Biochemist: An exposed phenylalanine sits on a strand of our target, the F-box/FBD/LRR-repeat protein At5g56420-like from Hologalegina, and a three-helix minibinder is designed to lie across it.

The target sequence, possibly a single domain, is: MMMHSHVPVRIFCNAEFLRVDEFWDVDIPTFPNLIHMELSLRSNDQWKSVFDILNHCPQLQTFVIENVFWSTDTGSGIWPDTHVVVPECFSSQLRKCVFIDFTGRECEMRFVKFVMQNSTLLRTMAIFSKPDLIHEETHEMLKELASCPRSSAACELLFM

The starting binder is: MEFDEDSEREYRRLLIKLLDLDSEELIKLIKKFQELILNMSPEEAKKYYQEAYEELIKLAEKLE

Predicted complex (target, then binder):
């Protein structure tokens, strides 16, 4: 039996900085004062959960998402099949989005493009490719990302 | 560039640290490597990744 220990909901709701290492599928609290979130992506099937939590962070200014799965079981990914509502923070507050250990899989590309296309105040999209990718893959990823329309004229794409 | 588990943890730690600094030097370094990615031959790629890693480490040490 797994014992479940939680930081009280009130503490999460008051946080300005949060690191999320595991997702819950239900009862995501609202983080009204959250300015910085770091999120570990453990499965390519968690993209609905990524949007669900982003929709609960209206004042988010910095979003860091990091691939942390080490298994080779990396399905094609599941993009939310309902109409994805653009999170409120994308138009109101979001200034920096960072993707660490980016592999360029379909849903990862869709996500970073979605952020660039819908984040009107974004100044930085920083993408750090997974270190073991080959040069040909990083070439293709950078060319595709560089051609992506940006809703923010100030948005700089940083890819390495 | 070759990574084992210890090197991957150090690389991530460096990236997180560098992102918190939000420095003009980091932005310039990344833009340098963006341009190199677009213009490199496949043979140059092996050298590129080692240079990128070494320059990130140097920058992290300088900015600490």
């Amino acid at each position: 039996m797994m014992m479940h220990s939680h930081v009280p909901v009130r503490i999460f709701c008051n946080a300005e900085f949060l690191r999320v290492d595991e997702f819950w599928d239900v009862d995501i609290p609202t983080f009204p004062n959250l300015i910085h979130m770091e999120l570990s992506l453990r499965s390519n099937d968690q993209w609905k959960s990524v949007f669900d939590i982003l929709n609960h962070c209206p004042q988010l200014q910095t979003f860091v998402i990091e691939n942390v799965f080490w298994s080779t079981d990396t399905g094609s990914g599941i993009w939310p099949d309902t109409h994805v509502v653009v999170p409120e923070c994308f138009s109101s507050q979001l200034r920096k989005c960072v993707f660490i250990d980016f592999t360029g899989r379909e849903c990862e590309m869709r996500f970073v493009k979605f952020v660039m296309q819908n984040s009107t105040l974004l100044r930085t999209m920083a993408i750090f490719s997974k270190p073991d990718l080959i040069h040909e893959e990083t070439h293709e990823m950078l060319k595709e990302l560089a051609s992506c329309p940006r809703s923010s004229a100030a948005c700089e794409l940083l890819f390495m | 560039m070759e990574f084992d588990e210890d090197s991957e943890r150090e690389y991530r730690r460096l990236l997180i640290k560098l992102l918190d600094l939000d420095s003009e030097e980091l932005i310039k370094l990344i833009k340098k490597f963006q341009e190199l990615i677009l213009n490199m031959s496949p043979e140059e790629a092996k050298k590129y990744y080692q240079e990128a890693y070494e320059e990130l480490i140097k920058l992290a040490e300088k900015l600490e």

Structural biologist: That is the target's Phe128. The site runs from its sheet onto the helix bearing His135, His139 and Leu142. Every structure and every conclusion about binding here is computed, not measured. Each mutant is compared with the parent, the best design so far, and any residue we number above 64 belongs to the target.

Biochemist: Take Leu15Trp, Leu38Ala and Ala45Leu together. The old residues rest against the target's Phe128, Leu142 and His135, respectively.

Structural biologist: The combination is predicted to destabilize the complex, and no reliable binding arrangement emerges. Added bulk at 15 and 45 could crowd the interface while alanine leaves a gap at 38, but those effects can't be separated.

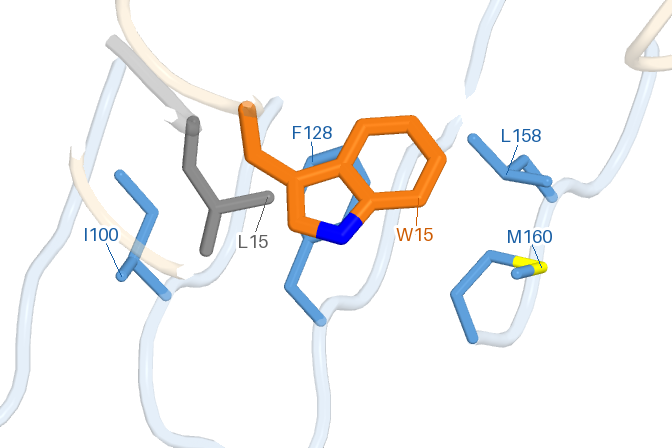
Leu15Trp near Ile100, Phe128, Leu158 and Met160, with the old side chain gray, the new one orange and target residues blue. Each close-up shows one of several predicted models, with close polar atoms joined by dashes; some don't hold up in repeat predictions, and the text doesn't count them.

Biochemist: What about Ala45Gly alone, removing the helix 3 methyl group that meets His135?

Structural biologist: Predicted binding is essentially unchanged, so the parent stays. Glycine makes no lasting contact, while the binder's Ile37 reaches Thr138 and Met40 gains a backbone hydrogen bond with His135. The methyl seems dispensable.

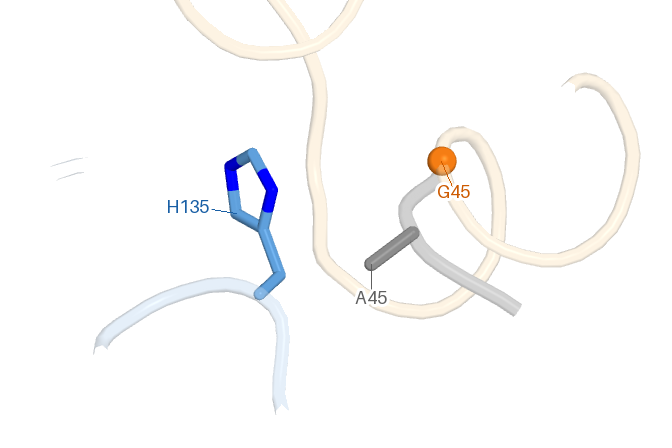
Ala45Gly beside the target's His135.

Biochemist: How do Glu8Gln, Ile30Arg and Tyr49Asp fare? Glu8 grazes the target's Trp70, Ile30 nestles among Phe128, Leu158, Phe159 and Met160, and Tyr49 hydrogen-bonds to Thr138.

Structural biologist: The modelled interaction gets weaker, with no trustworthy placement of the binder. Burying arginine's charge among hydrophobic groups is a plausible cost, though the other edits may contribute.

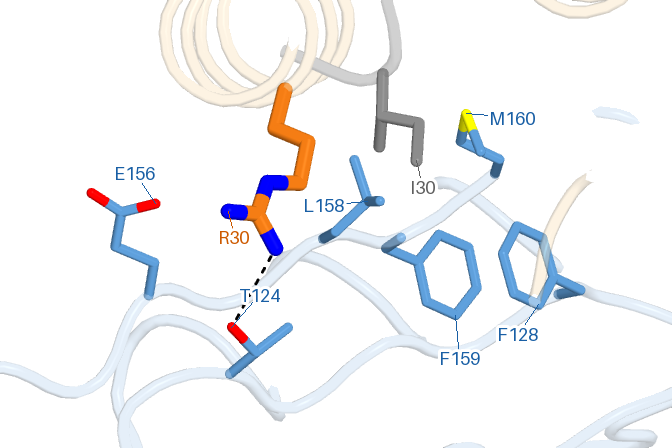
Ile30Arg among the target's Phe128, Leu158, Phe159 and Met160.

Biochemist: Gln34Asn shortens a helix 2 side chain that touches the target's Leu142, Leu158 and Phe159 and hydrogen-bonds to the backbone of Leu157 and Phe159.

Structural biologist: That is predicted to strengthen binding, and it becomes the parent. Asparagine keeps Leu142 and Phe159, including the Phe159 backbone bond, but gives up Leu157 and Leu158. The binder's Met40 and Pro42 now reach His139. The shorter amide may let the binder settle closer to the target's helix.

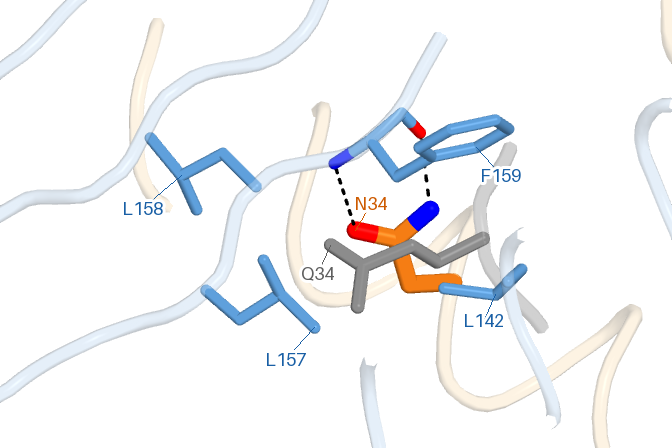
Gln34Asn with the target's Leu142, Leu157, Leu158 and Phe159.

Biochemist: In this parent, Tyr49 lies against the target's His135 and hydrogen-bonds to the His139 backbone. What does Tyr49Gln do?

Structural biologist: It is expected to hurt, so tyrosine stays. Glutamine hydrogen-bonds to His135, but that apparently doesn't replace the ring's broad contact and the bond to His139.

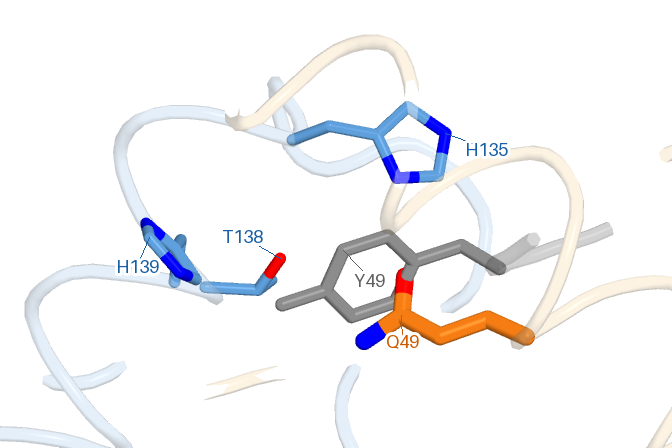
Tyr49Gln near the target's His135, Thr138 and His139.

Biochemist: And Pro42Arg? That helix 3 proline sits against the target's Glu136 and His139.

Structural biologist: The modelled interaction is about as strong as before, and proline is kept. Arginine only brushes His135, forming no salt bridge with Glu136, and the binder shifts. Its Tyr11 gains contact with Met160 while Ile30 loses it, so gains and losses may cancel.

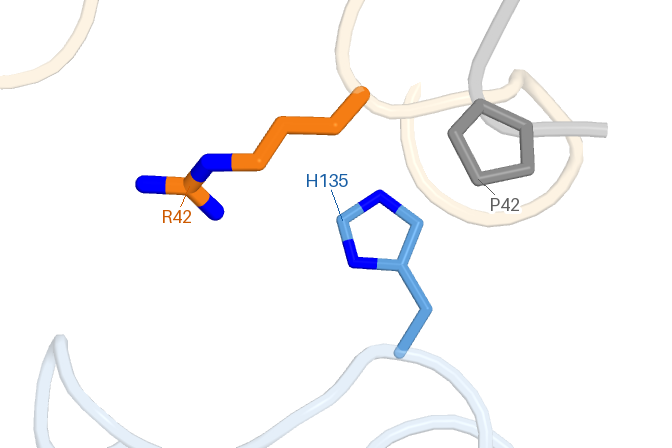
Pro42Arg near the target's His135, with the old binder laid onto the new pose.

Biochemist: Now Leu15Ala, Ile30Val and Lys31Leu. Leu15 touches the target's Phe128, and Ile30 touches Phe128, Leu158 and Met160. Lys31 lies along Leu158 and Glu156, forming a salt bridge with the latter.

Structural biologist: Together they are predicted to stabilize the complex, and all are carried forward. Ala15 still meets Phe128, Val30 keeps Leu158 and Met160, and Leu31 covers Glu156 and Leu158 without the salt bridge. The binder's Arg12 and Ile16 also reach Phe128, and Leu38 reaches Ala146. Smaller side chains may allow a snugger fit on the sheet, but no single edit can take the credit.

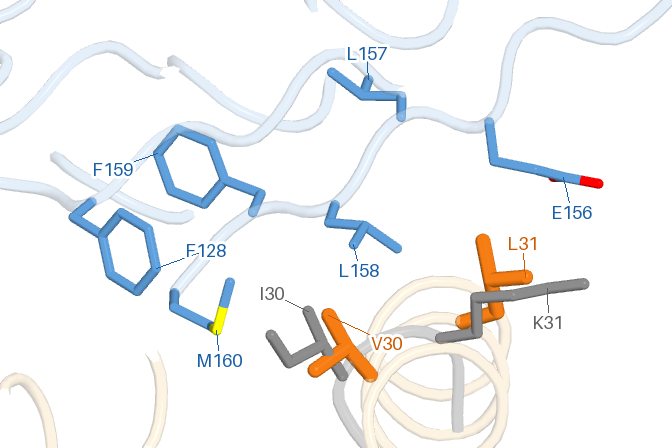
Ile30Val and Lys31Leu by the target's Phe128, Glu156, Leu158 and Met160.

Biochemist: Pro42 still contacts the target's Glu136 and His139. What happens with Pro42Glu?

Structural biologist: Binding is predicted to weaken sharply, so the parent stands. The new carboxylate lies near Glu136, and the binder's Met40 loses its backbone bond with His139. Since arginine is tolerated here, charge repulsion is a likelier cause than losing proline itself.

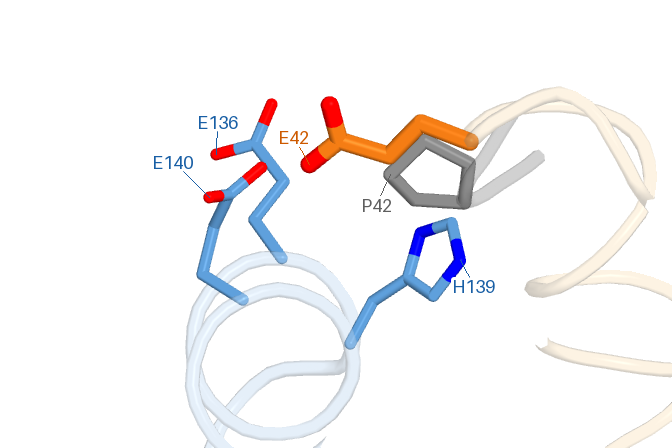
Pro42Glu near the target's Glu136, His139 and Glu140.

Biochemist: Consider Arg12Tyr, Val30Ile and Met40Phe. Arg12, on helix 1, forms a salt bridge with the target's Asp101 and touches Phe128. Val30 meets Leu158 and Met160, and Met40, in a loop, has that backbone bond.

Structural biologist: This set is expected to hurt and isn't kept. Tyr12 retains Phe128 without the salt bridge, Ile30 touches Phe128, Leu158 and Phe159, and Phe40 preserves the backbone bond. The binder's Ile16 loses Phe128 and Leu19 loses Val98. Extra bulk may unseat helix 1, though which edit is responsible is unclear.

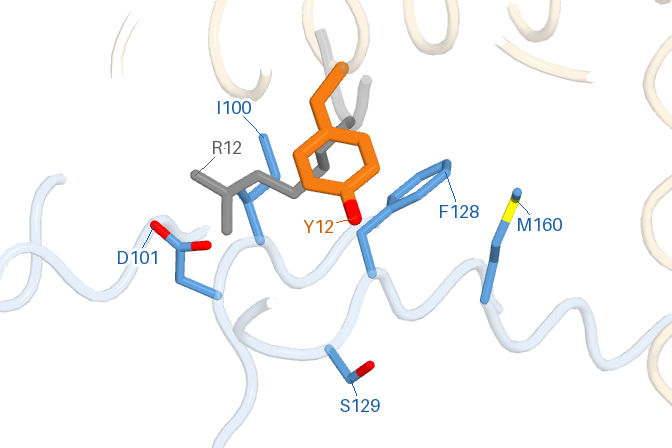
Arg12Tyr near the target's Asp101, Phe128 and Ser129, with the old binder laid onto the new pose.

Biochemist: What of Pro42Gln, Ala45Gln and Lys46Thr, all on helix 3? Pro42 meets the target's Glu136 and His139, Ala45 skims His139, and Lys46 leans on His135.

Structural biologist: The modelled interaction gets weaker, and we keep the parent. Gln42 touches His135 and Glu136, Gln45 hydrogen-bonds to His139, and Thr46 hardly reaches His135. Meanwhile Met40's backbone bond goes, as does Leu38's contact with Ala146. The new hydrogen bond may come at the expense of the surrounding fit.

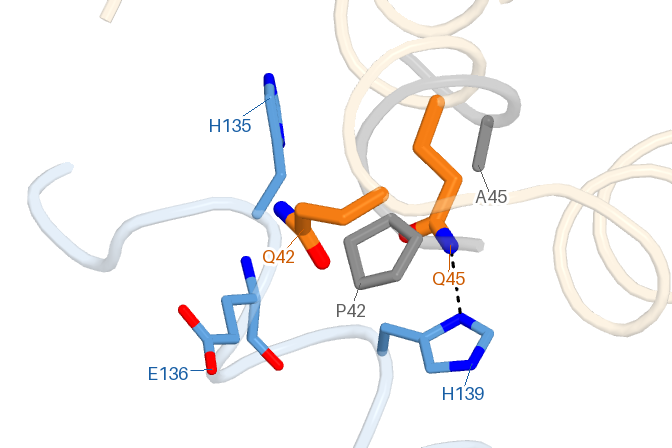
Pro42Gln and Ala45Gln with the target's His135, Glu136 and His139.

Biochemist: Glu5Ile changes a helix 1 residue that has no consistent contact with the target.

Structural biologist: It leaves predicted binding much as it is and isn't adopted. Isoleucine finds no steady partner either, which probably explains the result, although the binder's Arg12 gains a hydrogen bond to the Ser129 backbone.

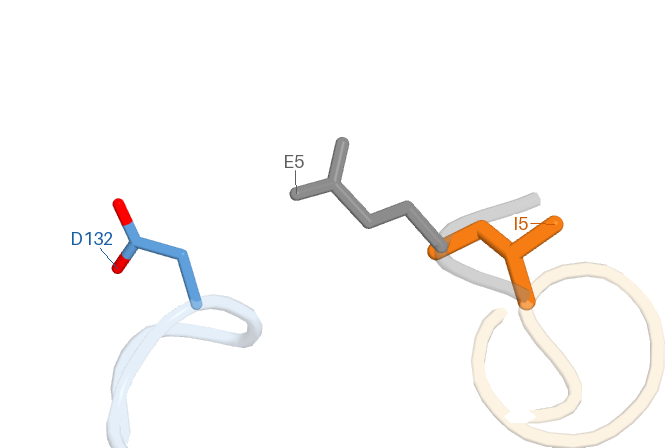
Glu5Ile near the target's Asp132.

Biochemist: How about Leu31Thr, Leu38Phe and Tyr49His? Leu31 covers the target's Glu156 and Leu158, Leu38 sits among Leu142, Lys143 and Ala146, and Tyr49 rests against His135.

Structural biologist: They are predicted to destabilize the complex, so none is retained. Thr31 scarcely reaches its partners, Phe38 keeps Lys143 and Ala146 but loses Leu142, and His49 touches and hydrogen-bonds to His135. Thinner hydrophobic contact along helix 2 could account for it, though the edits aren't isolated.

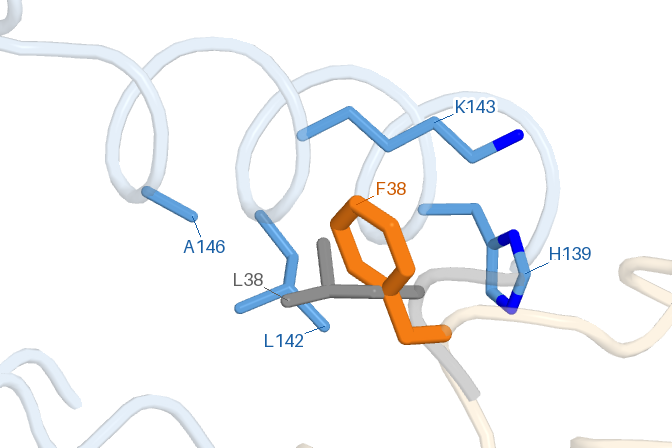
Leu38Phe near the target's Leu142, Lys143 and Ala146.

Biochemist: Leu19, on helix 1, touches the target's Val98 and Phe128, and its backbone hydrogen-bonds to Lys96. What does Leu19Tyr do?

Structural biologist: It is predicted to weaken binding, and leucine stays. Tyrosine spreads across Val98, Thr124, Ala126 and Phe128, but the Lys96 bond goes, and the binder's Arg12 loses Asp101 and Phe128. The ring probably displaces the helix, so wider contact needn't mean a better fit.

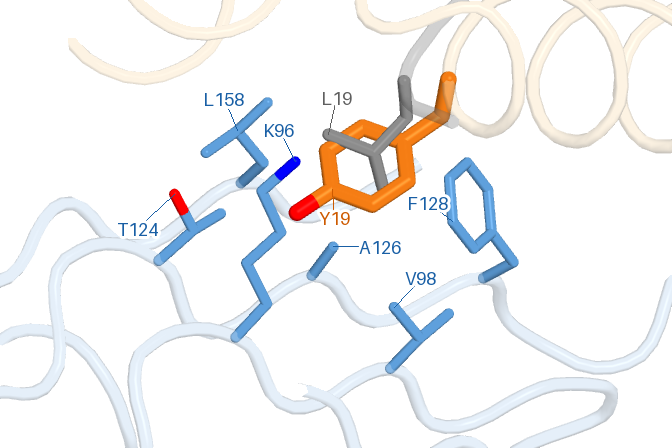
Leu19Tyr among the target's Lys96, Val98, Thr124, Ala126 and Phe128.

Biochemist: And Ile37Thr? That helix 2 isoleucine lies against the target's His139 and Leu142, with a backbone hydrogen bond to His139.

Structural biologist: That edit is expected to hurt and is dropped. Threonine makes only glancing contact with both, the bond is lost, and the binder's Glu43 comes near the like-charged Glu136. A smaller, more polar side chain seems unable to fill this spot.

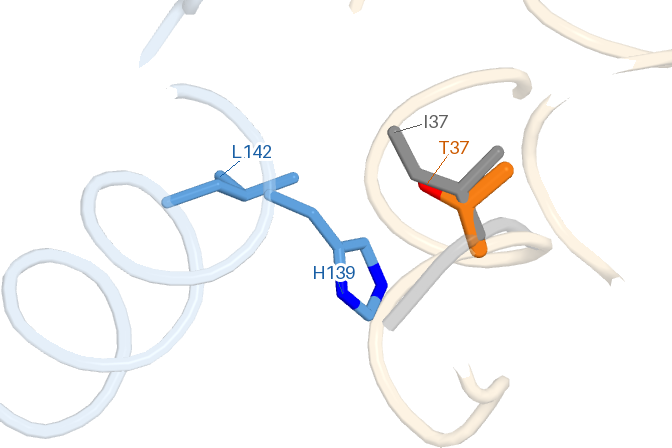
Ile37Thr beside the target's His139 and Leu142.

Biochemist: Arg12Gln replaces the arginine that pairs with the target's Asp101 and touches Phe128.

Structural biologist: The modelled interaction gets much stronger, making this the new parent. Glutamine keeps Phe128 and hydrogen-bonds to the backbone of Ser129 and Met160. The binder's Arg9 takes over the Asp101 salt bridge, and both it and Glu5 meet Pro131. An amide can donate and accept hydrogen bonds, which probably suits those backbone groups, and the charge pairing survives through a neighbor.

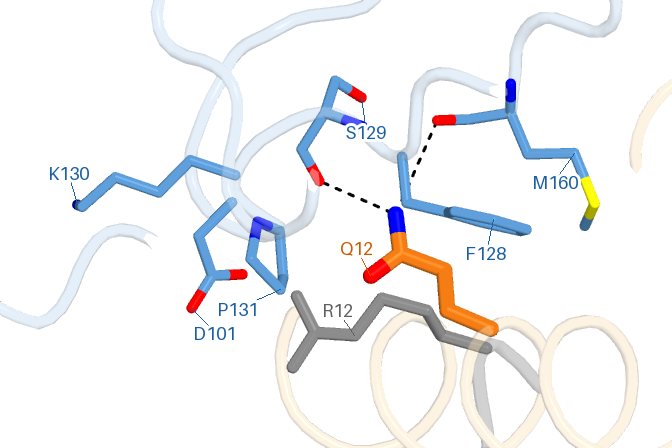
Arg12Gln with the target's Asp101, Phe128, Ser129, Pro131 and Met160.

Biochemist: Then Gln12Ile, swapping out that amide with its Phe128 contact and its bonds to the Ser129 and Met160 backbone?

Structural biologist: It is predicted to destabilize the complex severely, so glutamine stays. No dependable binding arrangement appears. Isoleucine's side chain can't form hydrogen bonds, and its branching may fit poorly, which suggests that hydrophobic contact alone isn't enough here.

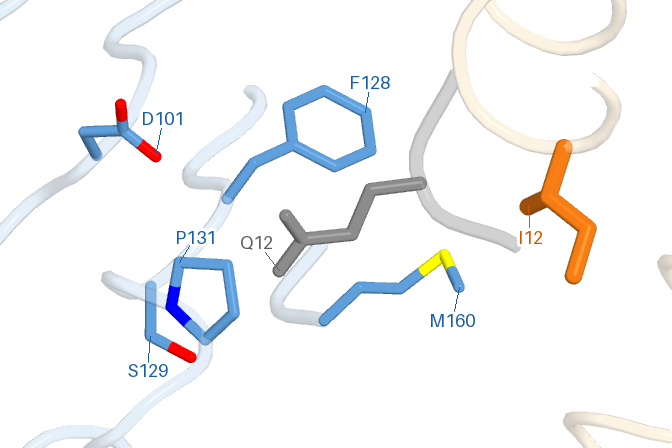
Gln12Ile near the target's Phe128, Ser129 and Met160, with the mutant laid onto the parent's pose.

Biochemist: Which design comes out best overall?

Structural biologist: The one carrying Arg12Gln, Leu15Ala, Ile30Val, Lys31Leu and Gln34Asn. It is predicted to bind far more strongly than the starting binder, and its interface is modelled with confidence.

Its sequence is: MEFDEDSEREYQRLAIKLLDLDSEELIKLVLKFNELILNMSPEEAKKYYQEAYEELIKLAEKLE

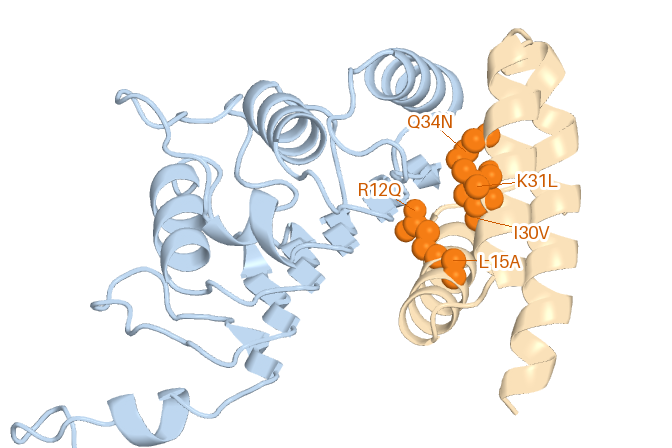
The whole final complex, with the target pale blue, the binder pale orange and side chains that differ from the start as orange spheres.

Biochemist: So what does this target want from a binder?

Structural biologist: The predictions favor amides that reach the target's backbone: the binder's Gln12 at Ser129 and Met160, and Asn34 at Phe159. Between them, they favor modest hydrophobic side chains, with Ala15, Ile16 and Leu19 around the target's Phe128, and Ile27, Val30 and Leu31 over Leu158, although the choices at 15, 30 and 31 are supported only as a group. Against the target's helix, the binder's Ile37 and Leu38 cover Leu142, Pro42 meets His139, and the Tyr49 ring rests against His135. Arg9 and Asp22 provide salt bridges to the target's Asp101 and Lys96.

The predictions argue most strongly against isoleucine at binder position 12 and a negative charge at 42, beside the target's Glu136. They also disfavor tyrosine at 19, threonine at 37 and glutamine at 49. Large aromatics at 15 or 38 and arginine at 30 look risky too, but appear only alongside other edits.